The target is Cupin.

Target sequence: MKVNVDDISGTLVKDNETYVVFDNTTLNKLILSKTILYPEKSTTGHKHPGQEEIYHFVHGHGTIEVDALTQEVSPGSIVLINDGAFHRVHNVSSYENLVFVCIFDGKRDH

Starting minibinder: GLEEEEAGLSSEEALVVRRMRRQLIKAVRKNIKKSSGELKALLEEILAALESPNFNRSEVKRLQREAHEVIEREKAAKAAAAR

The two are predicted to dock like this:
């Protein structure tokens, strides 16, 4: 199956004043998630023991916190999130969305 | 335009797309009030493109790239002046 980052793909899991999130659960072990983070908004921040994540930024400009380190992100940025690391994304733009794809295993409490 | 952006979407998907567009419009309007000069003019163009019944995603993306370039030029000029 091919999905296009600009197309709606998967199940709408978040739709609020901060962002829109779609999860594609076609695969058994991995979830492909897409987030559209609105201008000047930030994700809540999480850590997921036992889970690794890949973030791939495709549109816009922002920052990502991974534990104590904050780095700028832009189209083409790929960030690897180790097991248990805190991570939070900030959209620093006043005029465009920050769009990124996340790949993670779909397990919770495992 | 808007009809092209919504072609092939379910009614629920179309509502999500409209909400995303409204949220972006809201943010741009707020930031026009805080801006001046070349950046303000570009934000006004972005707003007009977002509100147009002939909405074109490629035009909005082009304008957003131009606004980013203005911001980067202004940052570089400030850094040079602070030396």
């Amino acid at each position: 199956m091919k999905v296009n980052v600009d197309d709606i793909s998967g199940t709408l899991v978040k739709d609020n004043e901060t962002y829109v999130v779609f999860d594609n659960t076609t695969l058994n072990k991995l979830i492909l998630s897409k987030t559209i983070l609105y201008p000047e908004k930030s994700t809540t921040g999480h850590k997921h023991p036992g889970q690794e994540e890949i973030y791939h930024f495709v549109h816009g400009h922002g920052t990502i916190e991974v534990d104590a380190l904050t780095q700028e992100v832009s189209p083409g940025s790929i960030v690897l999130i180790n097991d248990g690391a805190f991570h939070r994304v900030h959209n620093v733009s006043s005029y465009e969305n920050l769009v990124f794809v996340c790949i993670f295993d779909g397990k919770r409490d495992h | 335009g808007l009809e092209e952006e919504e072609a092939g979407l379910s009614s629920e998907e179309a509502l999500v797309v409209r909400r995303m567009r409204r949220q972006l419009i809201k943010a741009v309007r707020k930031n026009i009030k805080k801006s001046s000069g070349e950046l303000k003019a570009l934000l006004e163009e972005i707003l007009a493109a977002l509100e147009s019944p002939n909405f074109n995603r490629s035009e909005v993306k082009r304008l957003q790239r131009e606004a980013h370039e203005v911001i980067e030029r202004e940052k570089a000029a400030k850094a040079a002046a602070a030396r």

Every structure and every effect on binding described here was computed, not measured.

## Mutant 1: A67V and I71V

The predicted binding outlook for A67V with I71V was negative. Both positions, on binder helix 4, lay against target Tyr95. Val67 kept that contact, but Val71 hardly reached the tyrosine, and binder His68 lost its backbone hydrogen bond to it. The fit around Tyr95 probably suffered, though neither edit could be blamed alone. The starting design remained the parent sequence.

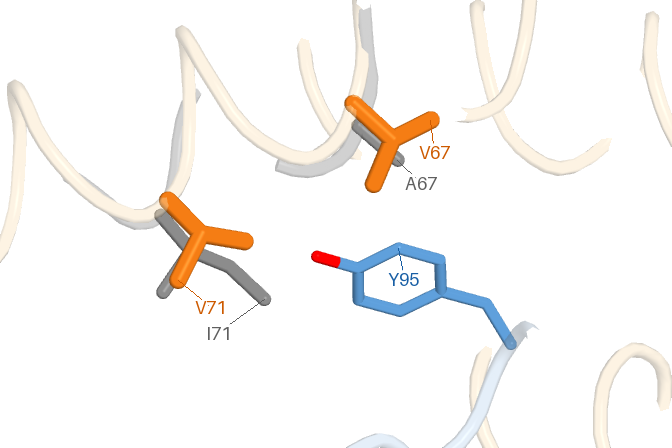
A67V and I71V beside target Tyr95, with old side chains gray, new ones orange and target residues blue. Dashes in these pictures mark polar contacts in a single prediction; the text counts only contacts that most of the models share.

## Mutant 2: R19Q

With R19Q, the binder was predicted to bind less readily. Arg19, on binder helix 2, had formed a salt bridge with target Asp15, whereas glutamine only grazed target Asp15, Asn16 and Tyr38. A shorter, neutral side chain was presumably a poor partner for the carboxylate. The edit was dropped.

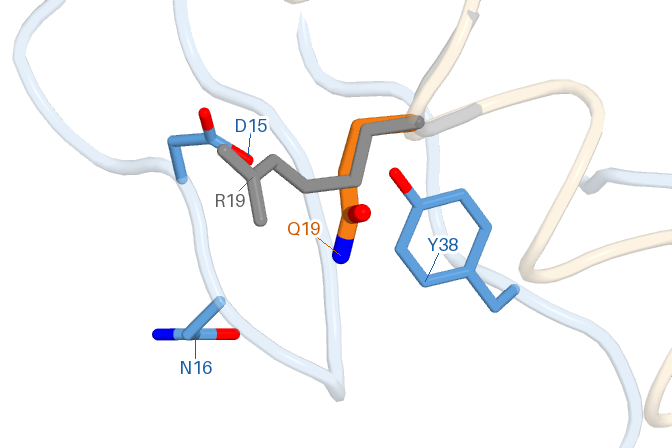
R19Q with target Asp15, Asn16 and Tyr38.

## Mutant 3: Q64I

Q64I was computed to be strongly unfavorable and was discarded. On binder helix 4, isoleucine rested against target Tyr95 and Glu96 as glutamine had, but could not reproduce its hydrogen bond to the Tyr95 backbone. Binder His68 also lost its bond to Tyr95. Packing alone apparently could not replace these polar links.

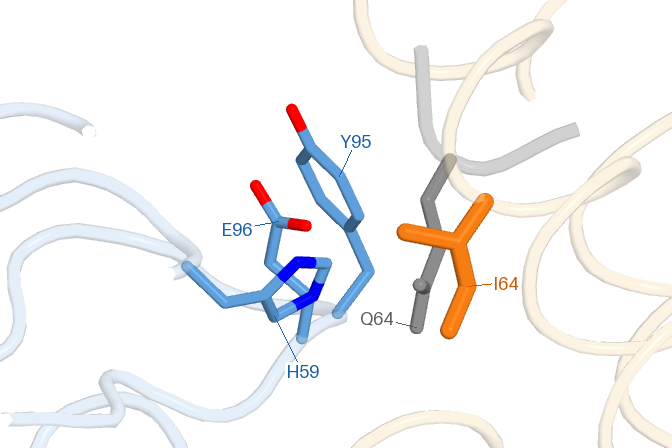
Q64I with target His59, Tyr95 and Glu96.

## Mutant 4: L24V

There was reason to expect that L24V made binding neither stronger nor weaker. Leu24, on binder helix 2, had spanned target Pro39 and Glu96, while the shorter valine reached only the proline. That nonpolar contact seemed sufficient. The parent sequence kept leucine.

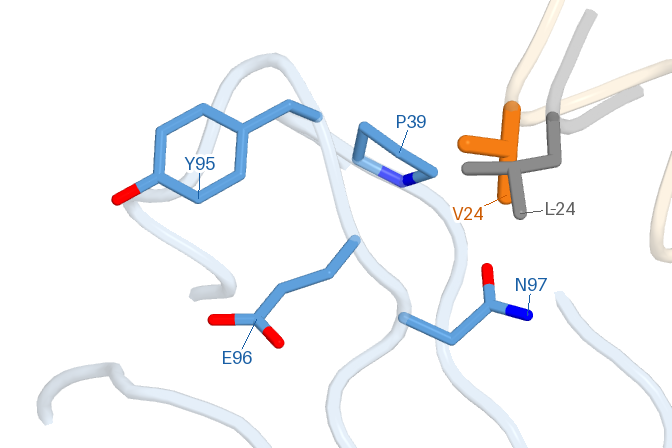
L24V with target Pro39, Tyr95, Glu96 and Asn97.

## Mutant 5: E13N and Q23R

With E13N and Q23R, both on binder helix 2, predicted binding went up. Asn13 lay against target Ile8, as glutamate had. Binder Gln23 had touched only target Tyr38; arginine kept that contact and added a salt bridge to target Asp15, a hydrogen bond to the backbone of target Asn16, and packing against Asn16 and neighboring Glu17.

A long, positive side chain plausibly suited this acidic patch, although the pair of edits did not reveal each one's share. Both entered the parent sequence.

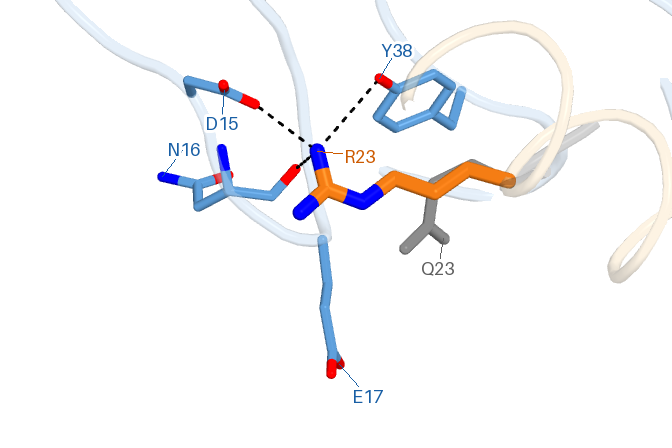
Q23R with target Asp15, Asn16, Glu17 and Tyr38.

## Mutant 6: A27S

The modelled outlook for A27S was strongly negative, and it was dropped. Serine, on binder helix 2, still sat against target Pro39, but binder Asn13 lost target Ile8 and binder Asn31 lost its hydrogen bond to target Glu40. A hydroxyl may be costly to bury against a proline ring, though the contacts did not explain so large a decline.

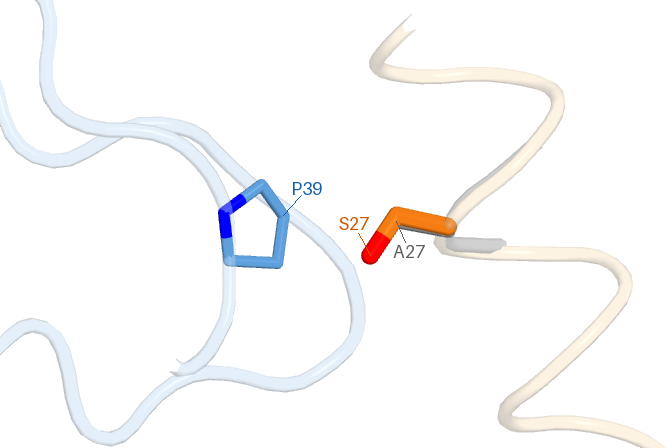
A27S beside target Pro39.

## Mutant 7: K61Y

Carrying K61Y, the binder was expected to bind far less readily. Tyrosine, on binder helix 4, met target His59 as lysine had, but the binder shifted, losing the contacts from its Asn13 to target Ile8 and its Asn31 to target Glu40. Either the ring's bulk or the missing positive charge could have been responsible. Lysine stayed.

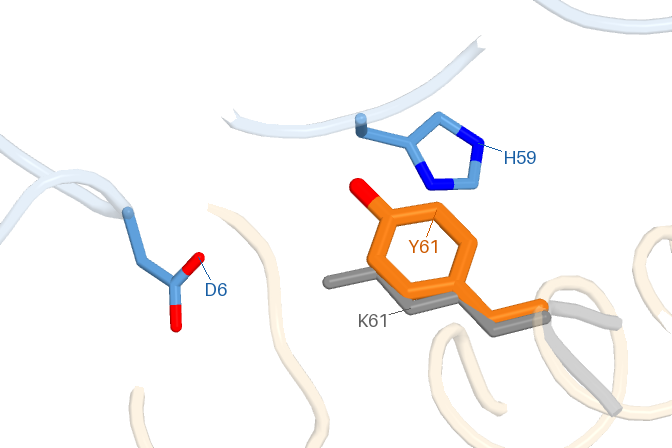
K61Y with target Asp6 and His59.

## Mutant 8: I71V

I71V alone was predicted to be favorable and joined the parent sequence. Valine packed against target Tyr95 just as isoleucine had, and binder Gln64 lost a hydrogen bond to target His59, so the contacts did not explain the gain. The result pointed to A67V, or the combination, as the trouble in mutant 1, although the parent sequence had changed since then.

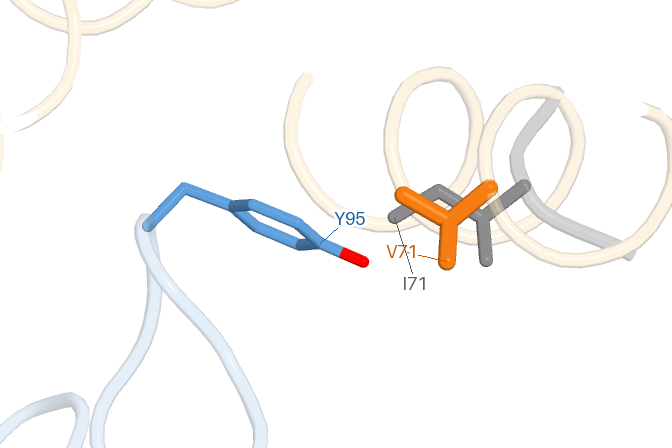
I71V beside target Tyr95.

## Mutant 9: A27S and K61Y

With A27S and K61Y together, computed binding fell sharply. Binder Ser27 scarcely reached target Pro39, while binder Tyr61 stayed on target His59. The binder moved, making new contacts through its Ser11 and Glu12 but giving up packing against target Ile8, Tyr38 and Glu96. Neither edit rescued the other, and neither was kept.

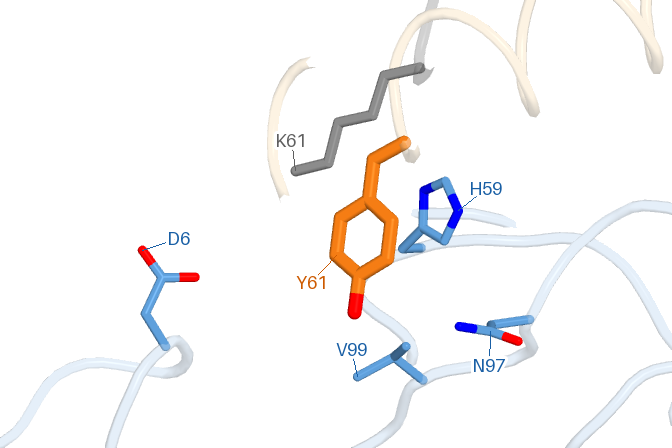
K61Y with target Asp6, His59, Asn97 and Val99.

## Mutant 10: V16S and K61Y

V16S with K61Y could be expected to make binding much weaker. Val16, on binder helix 2, had nestled against target Leu12, Val20 and Phe22; serine retained only Phe22. Binder Tyr61 touched target Val99 as well as His59, and the binder again moved. Lost hydrophobic packing may have contributed, but K61Y had already done great harm alone. Both were dropped.

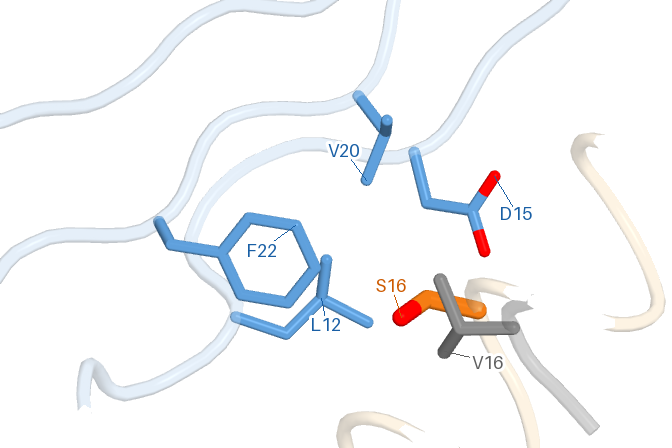
V16S with target Leu12, Asp15, Val20 and Phe22.

## Mutant 11: K61Y

For K61Y alone, now in the parent sequence containing Val71, the predicted outlook was again strongly negative. Contact with target His59 survived, but the binder repositioned. Its Ser11 and Glu12 reached target Phe22, while its Asn13, Leu24 and Val28 left target Ile8, Glu96 and Tyr95, respectively. The new contacts apparently did not compensate, and lysine stayed.

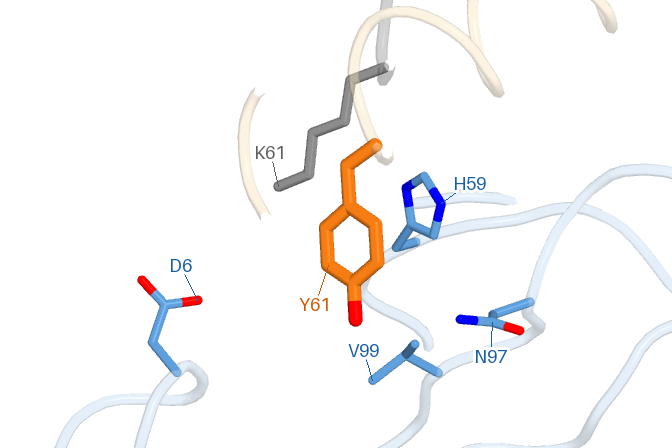
K61Y with target Asp6, His59, Asn97 and Val99.

## Mutant 12: V16S

With V16S alone, the modelled binder bound less readily. In place of valine's packing against target Leu12, Val20 and Phe22, serine merely brushed target Leu12 and Asp15. A small polar group probably left this hydrophobic strand surface poorly covered. Valine was retained.

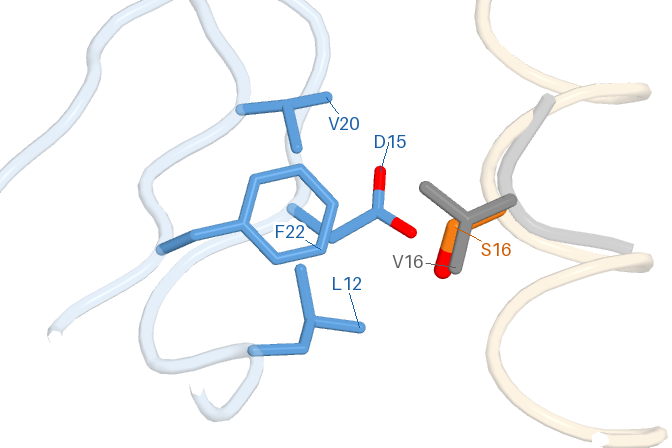
V16S with target Leu12, Asp15, Val20 and Phe22.

## Mutant 13: K78A

K78A had essentially no predicted effect and was not adopted. Neither residue, late in binder helix 4, made a lasting target contact. Binder Leu39 picked up target Tyr95 and binder Lys61 formed a salt bridge with target Asp6, without evident benefit.

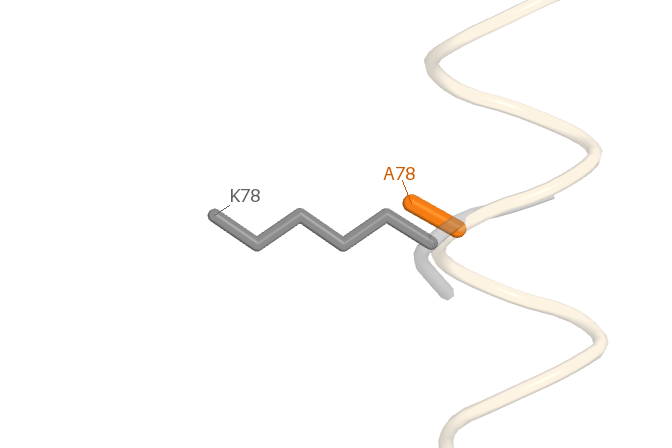
K78A, with no target residue close enough to draw.

## Mutant 14: E45Q

E45Q was expected to leave binding about as strong as before. Neither glutamate nor glutamine at this position on binder helix 3 steadily engaged the target, which probably explains why the charge mattered little. The parent sequence was unchanged.

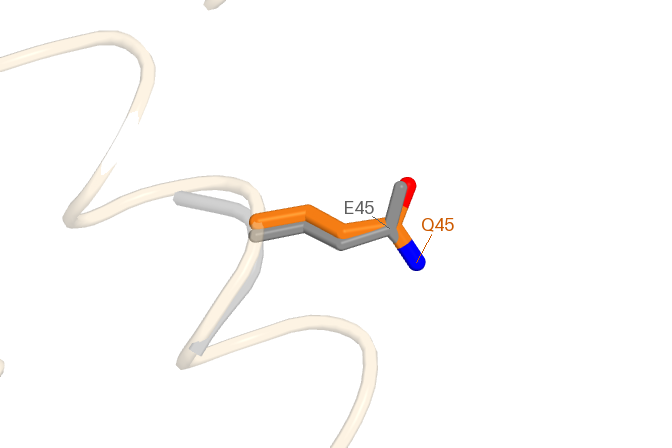
E45Q, with no target residue close enough to draw.

## Mutant 15: R57Q

With R57Q, predicted binding stayed put. Arg57, on binder helix 4, had only skimmed target Asp6, and glutamine made no persistent contact. Such a glancing approach of opposite charges seemed to be worth little. The edit was not carried forward.

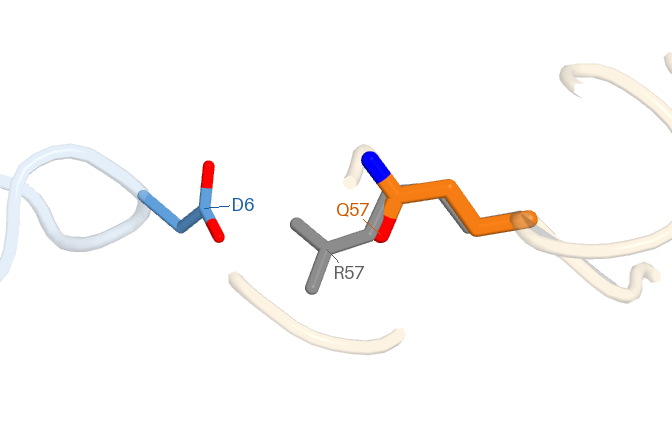
R57Q with target Asp6.

## Mutant 16: K61Y and R65E

The computed outlook for K61Y with R65E was negative, and both were dropped. Binder Tyr61 kept target His59, binder Asn13 lost target Ile8, and position 65, also on binder helix 4, had no stable partner before or after. The decline was milder than for K61Y alone, so R65E may have softened it, for reasons the contacts did not reveal.

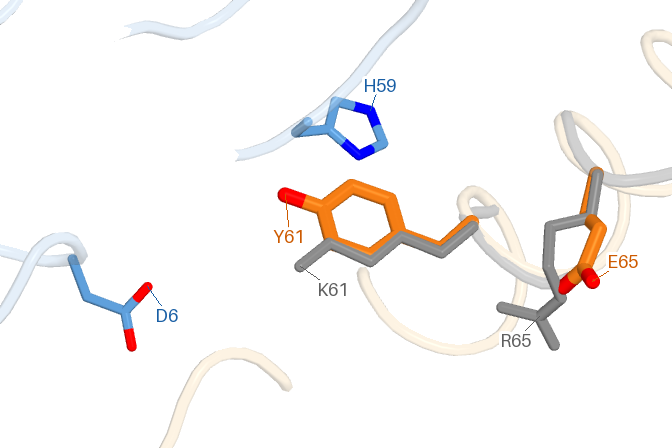
K61Y and R65E with target Asp6 and His59.

## Mutant 17: N31S

With N31S, the binder was predicted to bind much as before. Asn31, on binder helix 2, had hydrogen bonded to target Glu40 and the backbone of target Ser94. Serine gave up Glu40 but still bonded to and packed against Ser94. New polar contacts from binder helix 4 to target Asp6 and His59 may have offset the loss. Asparagine stayed.

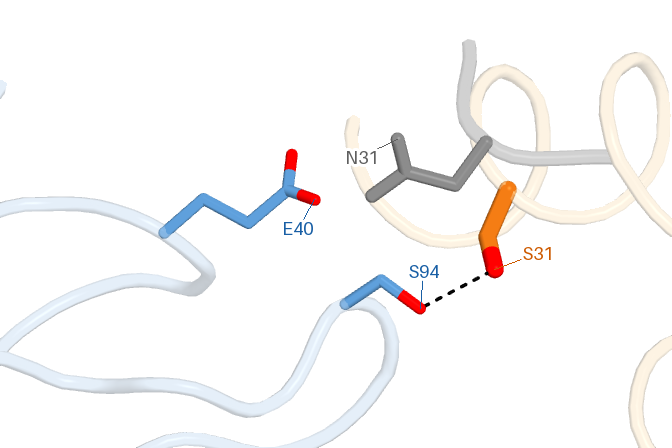
N31S with target Glu40 and Ser94.

## Mutant 18: V16S and N31R

V16S with N31R was modelled as unfavorable, and neither was kept. Binder Ser16 traded hydrophobic packing for a hydrogen bond to target Asp15. Binder Arg31 bonded to target Ser94 but, despite its charge, did not pair with target Glu40, and binder Arg23 lost its hold on target Asn16. Since V16S had hurt alone, the contribution of N31R remained unclear.

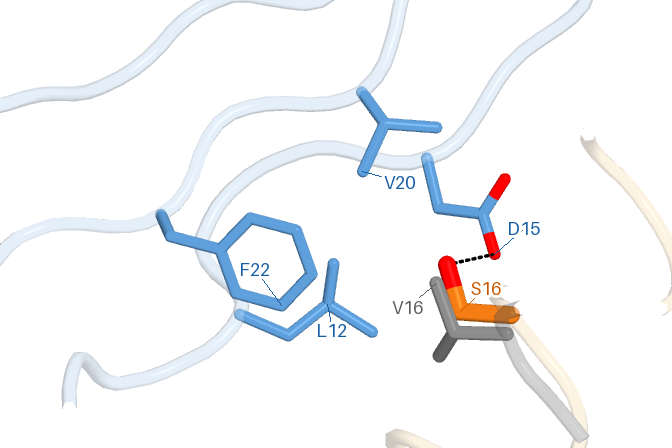
V16S with target Leu12, Asp15, Val20 and Phe22.

## Mutant 19: R23Q

There was reason to expect that the reversion R23Q made binding weaker. Glutamine kept only target Tyr38, surrendering the salt bridge to target Asp15 and the contacts with target Asn16 and Glu17. This isolated the value of arginine and suggested that it had driven the gain in mutant 5. Arg23 stayed in the parent sequence.

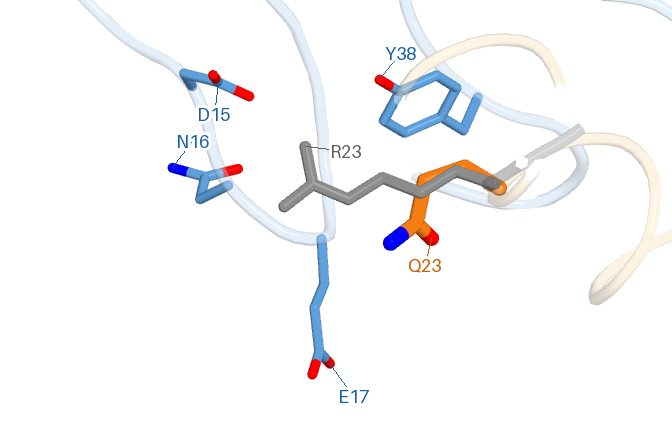
R23Q with target Asp15, Asn16, Glu17 and Tyr38.

## The final design

The best design carried E13N, Q23R and I71V. Its interface was modelled with confidence, and its predicted binding was far better than that of the starting minibinder.

Final sequence: GLEEEEAGLSSENALVVRRMRRRLIKAVRKNIKKSSGELKALLEEILAALESPNFNRSEVKRLQREAHEVVEREKAAKAAAAR

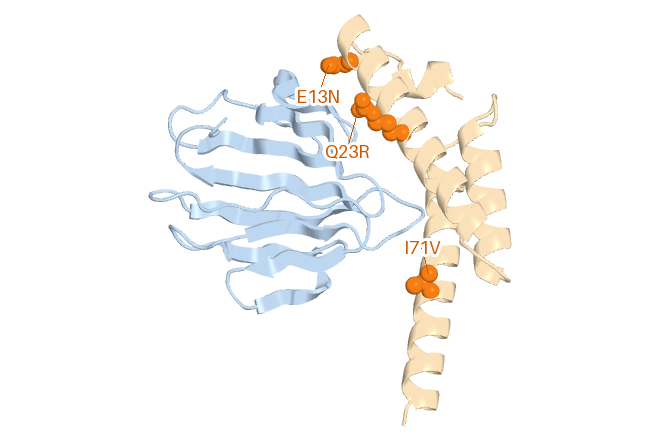
The final complex, with the target pale blue, the binder pale orange and the side chains that differ from the start as orange spheres.

## What this target wants

The predictions favor an interface carried mainly by binder helices 2 and 4. On helix 2, they favor arginines at 19 and 23, both pairing with target Asp15; glutamine fell short at either position. They also favor a hydrophobic side chain at 16 over target Leu12, Val20 and Phe22, and a small, nonpolar alanine at 27 against target Pro39.

On helix 4, they favor glutamine at 64 to hydrogen bond with the backbone of target Tyr95, and lysine over tyrosine at 61 beside target His59. Tyr95 was surrounded by binder Val28, Leu43, Ile46, Ala67 and Val71, and valine was preferred to isoleucine at 71 with alanine left at 67.

Binder positions 24 and 31 tolerated smaller side chains of similar character, and removing peripheral charges at 45, 57 or 78 changed little. E13N was never tested alone. The edits the predictions argue against most strongly are Q64I, A27S and K61Y, followed by V16S and the loss of either arginine facing target Asp15.